The target is a peptidase C39-like domain-containing protein from Actinomycetes.

Target sequence: MSIQWQDNGYTFYGKESLPLTARMQDPGSMECWAFCLGAVAGLPWSTVATHTALGDLTHGQNTANTNLLVERLNQLPGGPTLRLPARWYSPDWDGNKLRQMFPAAVAIDHHFVVALAIGKALGQPDAVRYWDPADAQIHTVTVDRFRQDFNPEFSVTRV

Starting minibinder: MSGEDRRRKRRYLRQLRRLRREFDRLAREAEEAGMDPDLLGHFKTLMKMFEHPVYDGTPDEAERTLRRLREILRALREKIEEARRRR

Folding the sequences together gives this model.
């Protein structure tokens, strides 16, 4: 499940891709949280949206609202077990820790993405690979750029 | 880099700048129309993933990027019209 690979001078720890056919969300939709939680939980986004009854929560949701989403999803009979929102990244995490942390639904400014892997390279800032439901594409940027552009706050992972 | 590659890169960068200027115009229109600030923030976040595009990708990647930006702008225009209708 978790793997390690080399790319562009980085060693990446985590997942190379999502294992499901992720649907690209409509850009005007505020349902990115459902796409990302679904990808992590192994559920269709519509199931996530229906069973949380919280509607469109893509905008600036705090940890308390996301706790409610996770609690409701964890109540699904036969469904996934998701961890409550937690730190999405630490520069001190080693490869063993990093392999356990992905995929992760990460709350960013007014949006959600799925972090797939962290890349490490001697003498270089860490990189993050993430999937964005807005274009259904995988992106790689430095963690510093990711923080600067998106202000990531927390993540949700699966047990 | 070949002369053909330099011309393609210049065309791509010109189109990116044009689409970014259009976005800036539409964002102001959205504010004036009273669009939900969280929805506008969502569009601003989407545009940030393309703010510093790497052109080292293939021509297909460049075309996909431009197509996606046009889709984002189209969706923004639609939401602006919706906000105007509610006023």

All structures and binding changes here are computed predictions of each variant's interface, not measurements.

The first candidate changes binder Leu39 to Tyr and Phe50 to Pro, both in helix 2. Leu39 rests on target Met30, while Phe50 only grazes target Asp135. As a result of the pair, predicted affinity is neither gained nor lost, and the starting design stays. Tyr39 keeps Met30 and hydrogen-bonds to the backbone of target Gly28, but Pro50 makes no lasting contact. A gain and a loss may be cancelling.

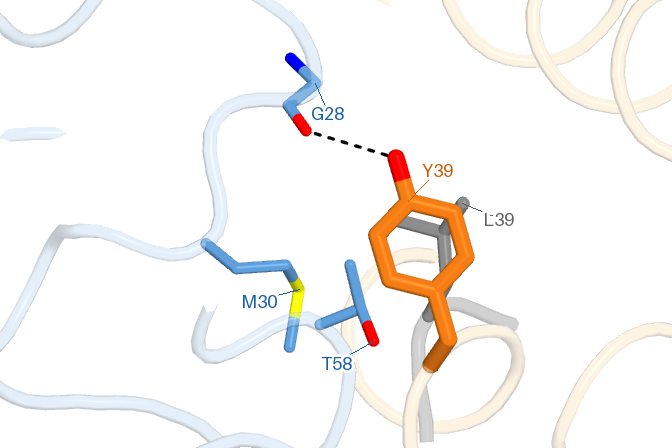
Leu39 to Tyr near target Gly28, Met30 and Thr58, with the old side chain gray, the new one orange and target residues blue. Each close-up shows one of several predicted models, with close polar atoms joined by dashes; a bond that most other predictions lack is treated as absent in the text.

Next, binder Leu39, on target Met30, becomes Phe, and His52, lying against target Arg145 farther along helix 2, becomes Trp. Modelling suggests much better binding, and both mutations are carried forward. Phe39 adds target Thr58, while Trp52 spreads across target Val141, Arg145 and Phe150. Binder Met49 also settles against target Ile108, Tyr130 and Phe150. The broad indole plausibly helps bury this largely hydrophobic patch, though neither mutation is tested alone.

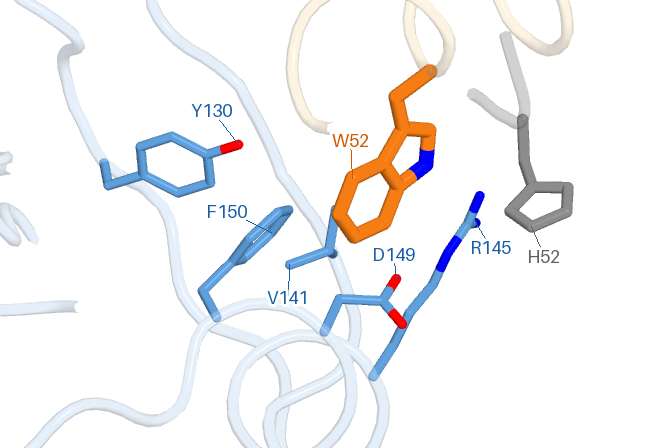
His52 to Trp among target Tyr130, Val141, Arg145, Asp149 and Phe150.

Binder Asp56 to Trp comes with Lys79 to Ser. Asp56, in helix 2, forms a salt bridge with target Arg145, and Lys79, in helix 3, brushes target Gly28. This candidate behaves in the model as a severely compromised binder and is dropped. Neither new residue holds on to the target. Lost contacts or an awkwardly bulky Trp could be responsible, and the two mutations cannot be separated.

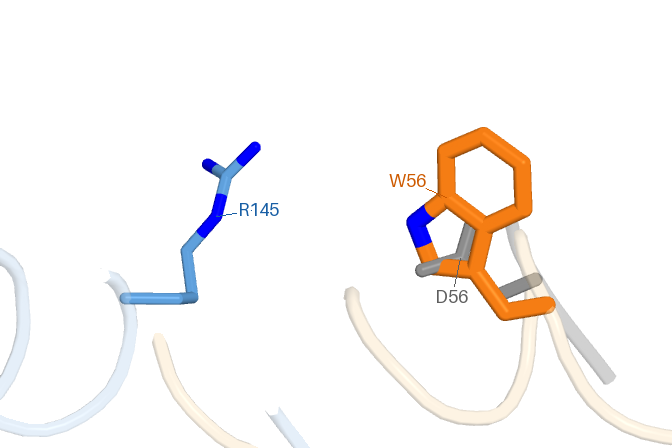
Asp56 to Trp beside target Arg145.

Binder Phe50, now lying on target Ala134 and Asp135, changes to His. Relative to the best design so far, this makes a far poorer predicted binder, so Phe stays. His50 touches the same two residues, although binder Ile72 loses target Pro27. The contacts explain little, but a polar ring may be costly to bury here.

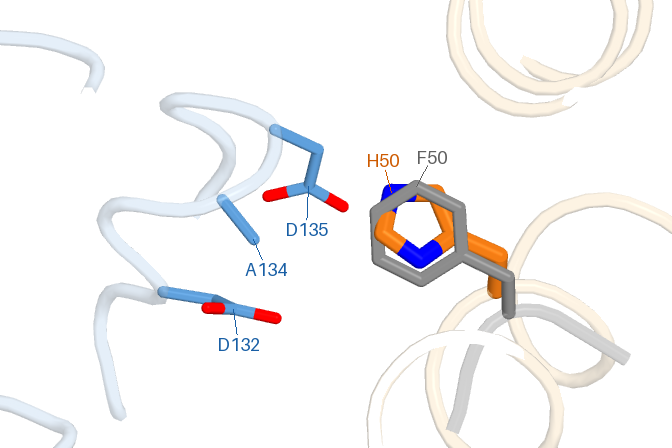
Phe50 to His near target Asp132, Ala134 and Asp135.

The next mutation is binder Phe39 to Val, where the ring covers target Met30 and Thr58. It appears to enhance modelled binding and is kept. Val39 touches only Met30, and binder Lys79 gains a hydrogen bond to the backbone of target Gly28, while the Asp56 salt bridge disappears. A smaller side chain may let the binder sit closer to this target loop.

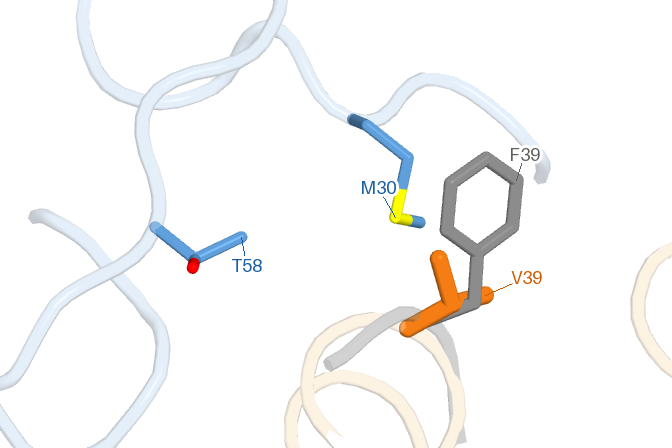
Phe39 to Val beside target Met30 and Thr58.

With Val39 in place, binder Phe50 to His is tried again, with Phe still against target Ala134 and Asp135. Predicted affinity falls sharply, and the mutation is rejected. His50 retains only Asp135, and binder Ile72 again leaves target Pro27. The repetition strengthens the inference that polarity is unwelcome at position 50.

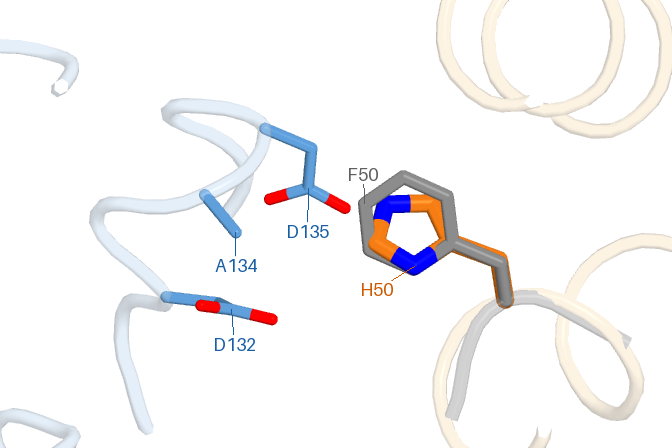
Phe50 to His in the Val39 design, near target Asp132, Ala134 and Asp135.

Another candidate combines binder Phe43 to Tyr with Arg68 to Met. Phe43, in helix 2, skims target Pro27 and Gly28. Arg68, in helix 3, lies against target Met24, Pro27 and Asp135 and hydrogen-bonds to the backbones of target Gln25 and Ala134. The prediction suggests much poorer binding, and neither is kept. Tyr43 gains a hydrogen bond to the Gly28 backbone, but Met68 keeps only its packing on Met24 and Pro27. Losing arginine's hydrogen bonds is a likely cause, though Tyr43 may contribute.

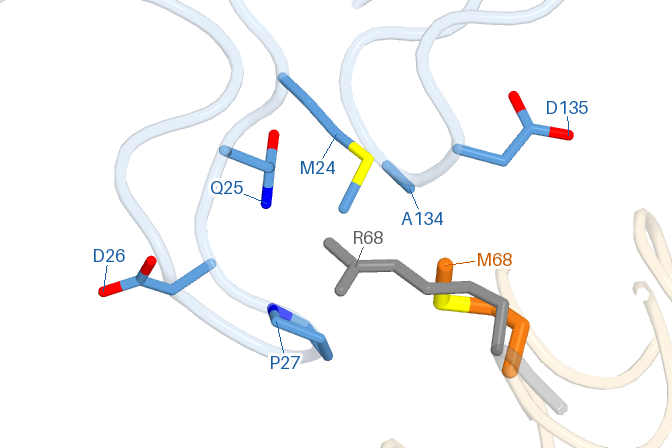
Arg68 to Met near target Met24, Gln25, Asp26, Pro27, Ala134 and Asp135.

Binder Arg68, which links the target loops carrying Gln25 and Ala134, now changes to Lys on its own. The variant is modelled as a much weaker binder, so Arg remains. Lys68 keeps target Ala134 and Asp135 but loses Met24, Gln25 and Pro27, and several other binder contacts lapse. Positive charge evidently is not enough: arginine's branched guanidinium group can probably bond to both loops at once, as lysine's single amine does not.

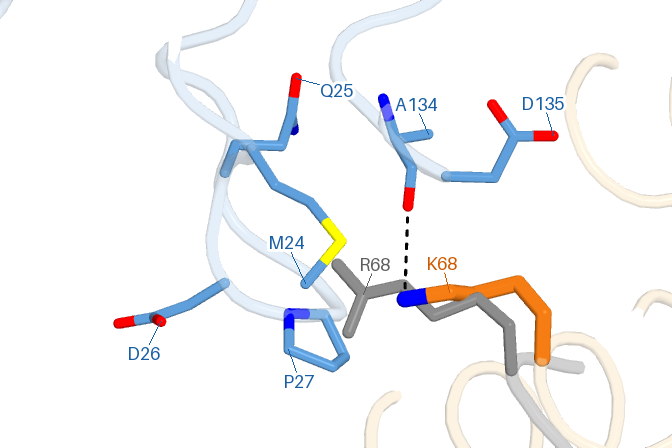
Arg68 to Lys near target Met24, Gln25, Asp26, Pro27, Ala134 and Asp135.

In helix 2, binder Pro53, which scarcely reaches target His139, becomes Tyr. This makes a better predicted binder and is carried forward. Tyr53 hydrogen-bonds to target Tyr130 and Asp132 and lies against Asp132, Asp135 and His139. Binder Asp56 also regains its salt bridge. The ring likely fills space that proline left empty, while its hydroxyl finds polar partners.

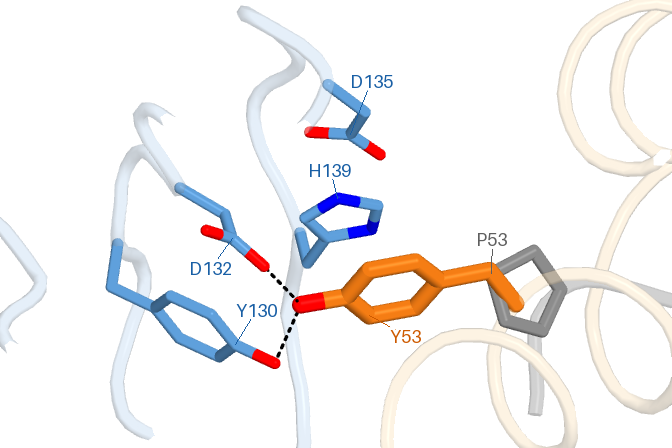
Pro53 to Tyr among target Tyr130, Asp132, Asp135 and His139.

Binder Asp36 to Glu is paired with Asp38 to Tyr. Asp36, in the loop before helix 2, hydrogen-bonds to target His59, and Asp38 touches target His110. Modelled binding appears unaffected, and neither is adopted. Glu36 loses the hydrogen bond, while Tyr38 covers target His59, Gly60 and His110. The added packing may simply offset the lost bond.

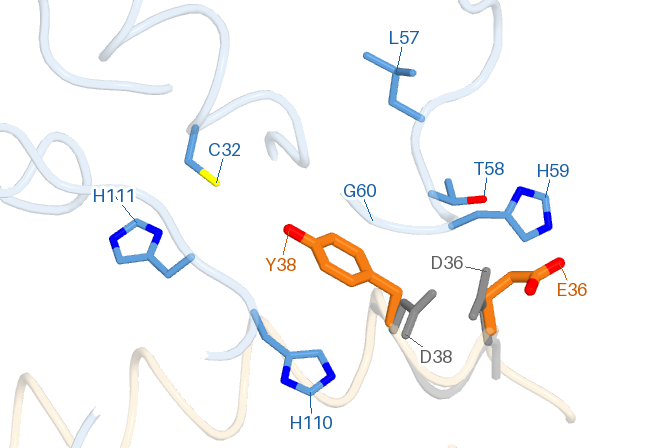
Asp36 to Glu and Asp38 to Tyr near target His59, Gly60 and His110.

Binder Val39, resting on target Met30, changes to Thr. Affinity is predicted to hold steady, and Val stays. Thr39 has a similar shape and makes the same contact, so this site seems to tolerate a hydroxyl.

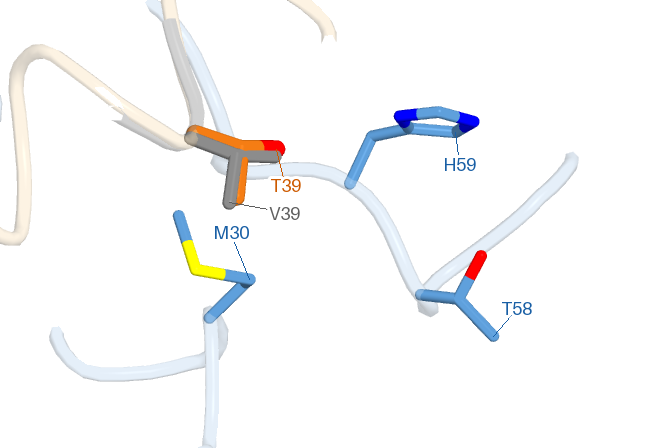
Val39 to Thr near target Met30, Thr58 and His59.

Binder Val39, with the same Met30 contact on the target, next becomes Ile. The model suggests essentially unchanged binding, so Val is again retained. Ile39 keeps Met30, which binder Lys79 now also touches. Val, Thr and Ile all branch at the beta carbon, and any such compact shape appears sufficient.

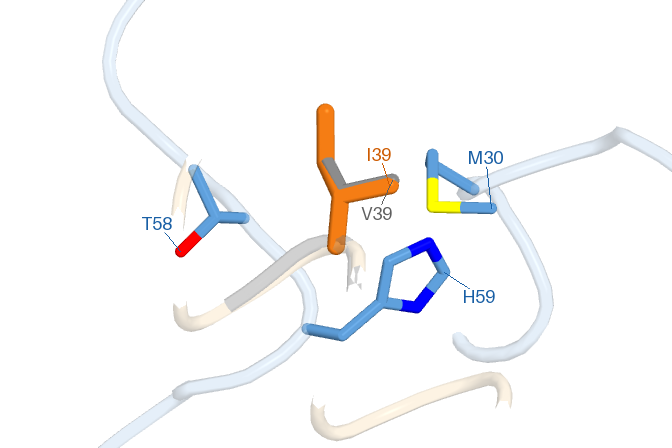
Val39 to Ile near target Met30, Thr58 and His59.

Binder Asp56 to Gln removes the charge that pairs with target Arg145. The candidate behaves computationally like the best design so far, which stands. Gln56 has no stable target contact, and binder Trp52 loses target Asp149. The salt bridge thus seems dispensable, so its loss alone is unlikely to explain the earlier drop with Trp56 and Ser79.

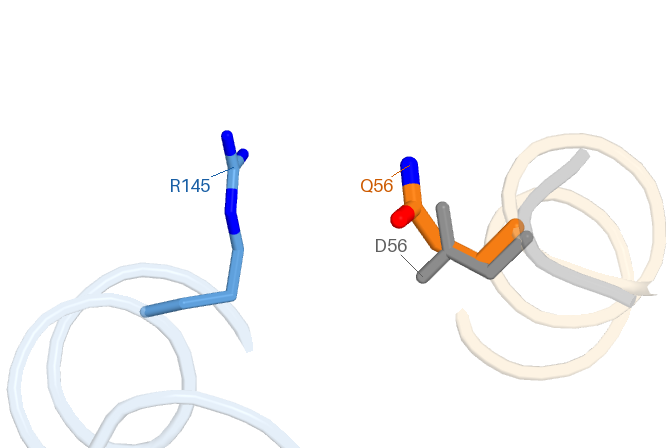
Asp56 to Gln beside target Arg145.

Binder Gly41, in helix 2 and only just in reach of target His110, becomes Ala. This gives an equivalent predicted binder and is not adopted. The new methyl meets His110, and binder Asp38 gains a hydrogen bond to target His59, but these additions are apparently too small to matter.

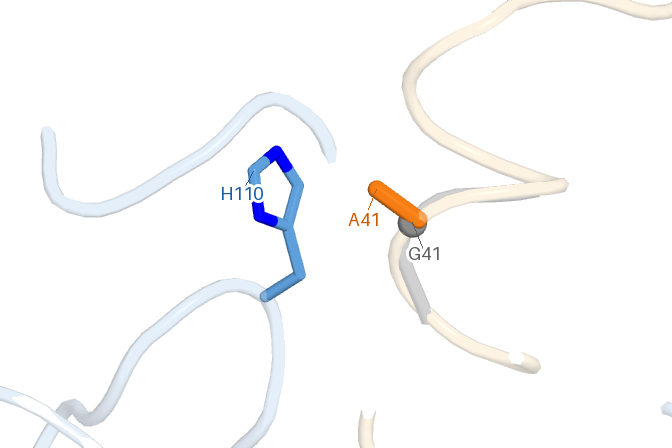
Gly41 to Ala beside target His110.

Binder Met49, nestled against target Ile108, Tyr130 and Phe150, changes to Ile. The mutation appears to impair modelled binding, so Met stays. Ile49 reaches only Phe150, which binder Thr45 and Lys48 both lose. Methionine's long, flexible chain probably enters a recess that the shorter, branched isoleucine cannot.

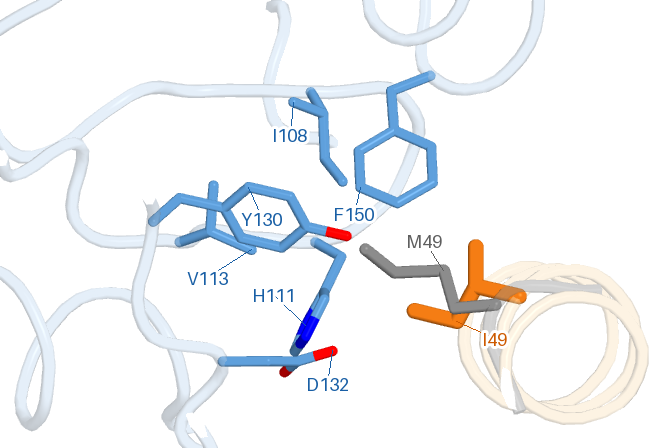
Met49 to Ile among target Ile108, His111, Val113, Tyr130, Asp132 and Phe150.

Binder Leu46 to Val is combined with Lys48 to Asp, both in helix 2. Leu46 sits on target His111 and Ala134, while Lys48 touches target Phe150 and hydrogen-bonds to the backbone of target Asp149. Much of the predicted affinity is lost, and the pair is discarded. Neither replacement keeps a consistent target contact. Val may be too short and Asp may be repelled by Asp149, but their separate effects are unknown.

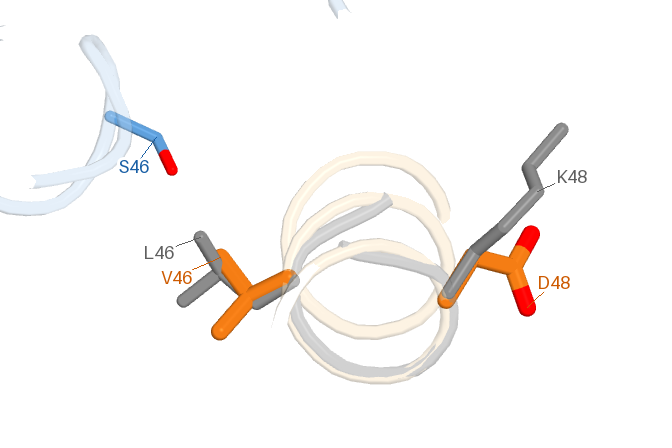
Leu46 to Val and Lys48 to Asp, with the old binder laid onto the new pose and target Ser46 drawn.

Binder Asp36 to Tyr comes with Phe50 to Tyr. Asp36 hydrogen-bonds to target His59, and Phe50 lies on target Ala134 and Asp135. The calculation suggests poorer binding, and neither is kept. Tyr36 trades the hydrogen bond for packing, while Tyr50 keeps its contacts and adds a bond to the Ala134 backbone. Binder Tyr53 shifts its packing from target Asp132 toward Tyr130. A polar group at position 50 may again be costly, though Tyr36 could equally be responsible.

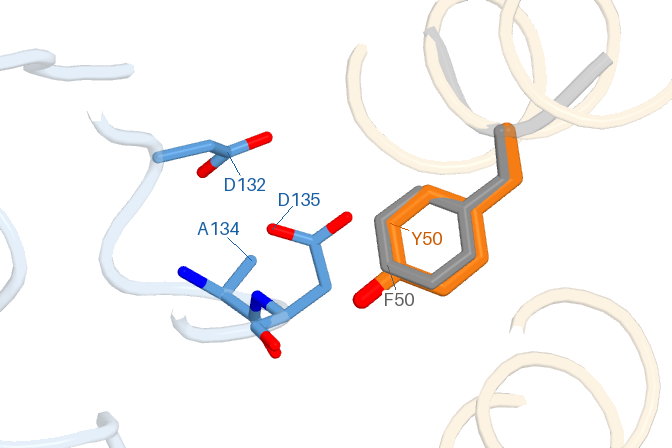
Phe50 to Tyr near target Asp132, Ala134 and Asp135.

The best design overall carries Leu39 to Val, His52 to Trp and Pro53 to Tyr. It is predicted to bind far better than the start, with a confidently modelled interface.

Final sequence: MSGEDRRRKRRYLRQLRRLRREFDRLAREAEEAGMDPDVLGHFKTLMKMFEWYVYDGTPDEAERTLRRLREILRALREKIEEARRRR

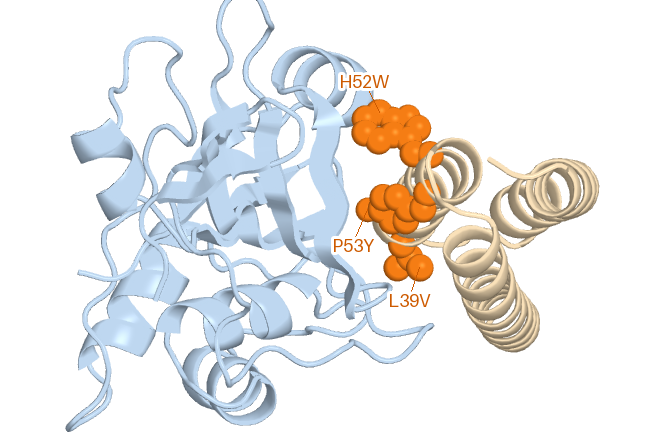
The final complex, with the target pale blue, the binder pale orange and side chains that differ from the start as orange spheres.

For this target, the predictions favor a helix 2 that covers the patch around target Tyr130 and Phe150. That means a long, flexible Met at binder position 49, Tyr at 53 to bond with target Tyr130 and Asp132, and probably a broad Trp at 52. Position 50 does best kept nonpolar, and position 39 prefers a compact, branched residue to Phe against target Met30. From helix 3, Arg68 ties two target loops together, and even Lys is a poor substitute. Binder His42 and Thr45 hydrogen-bond to the target backbone in both the starting and final designs but are untested.

The predictions argue against His at binder position 50, Ile at 49, and shortening Leu46 while making position 48 acidic. Extra contacts at positions 38 and 41 bring no clear predicted gain, and the salt bridge at 56 appears optional.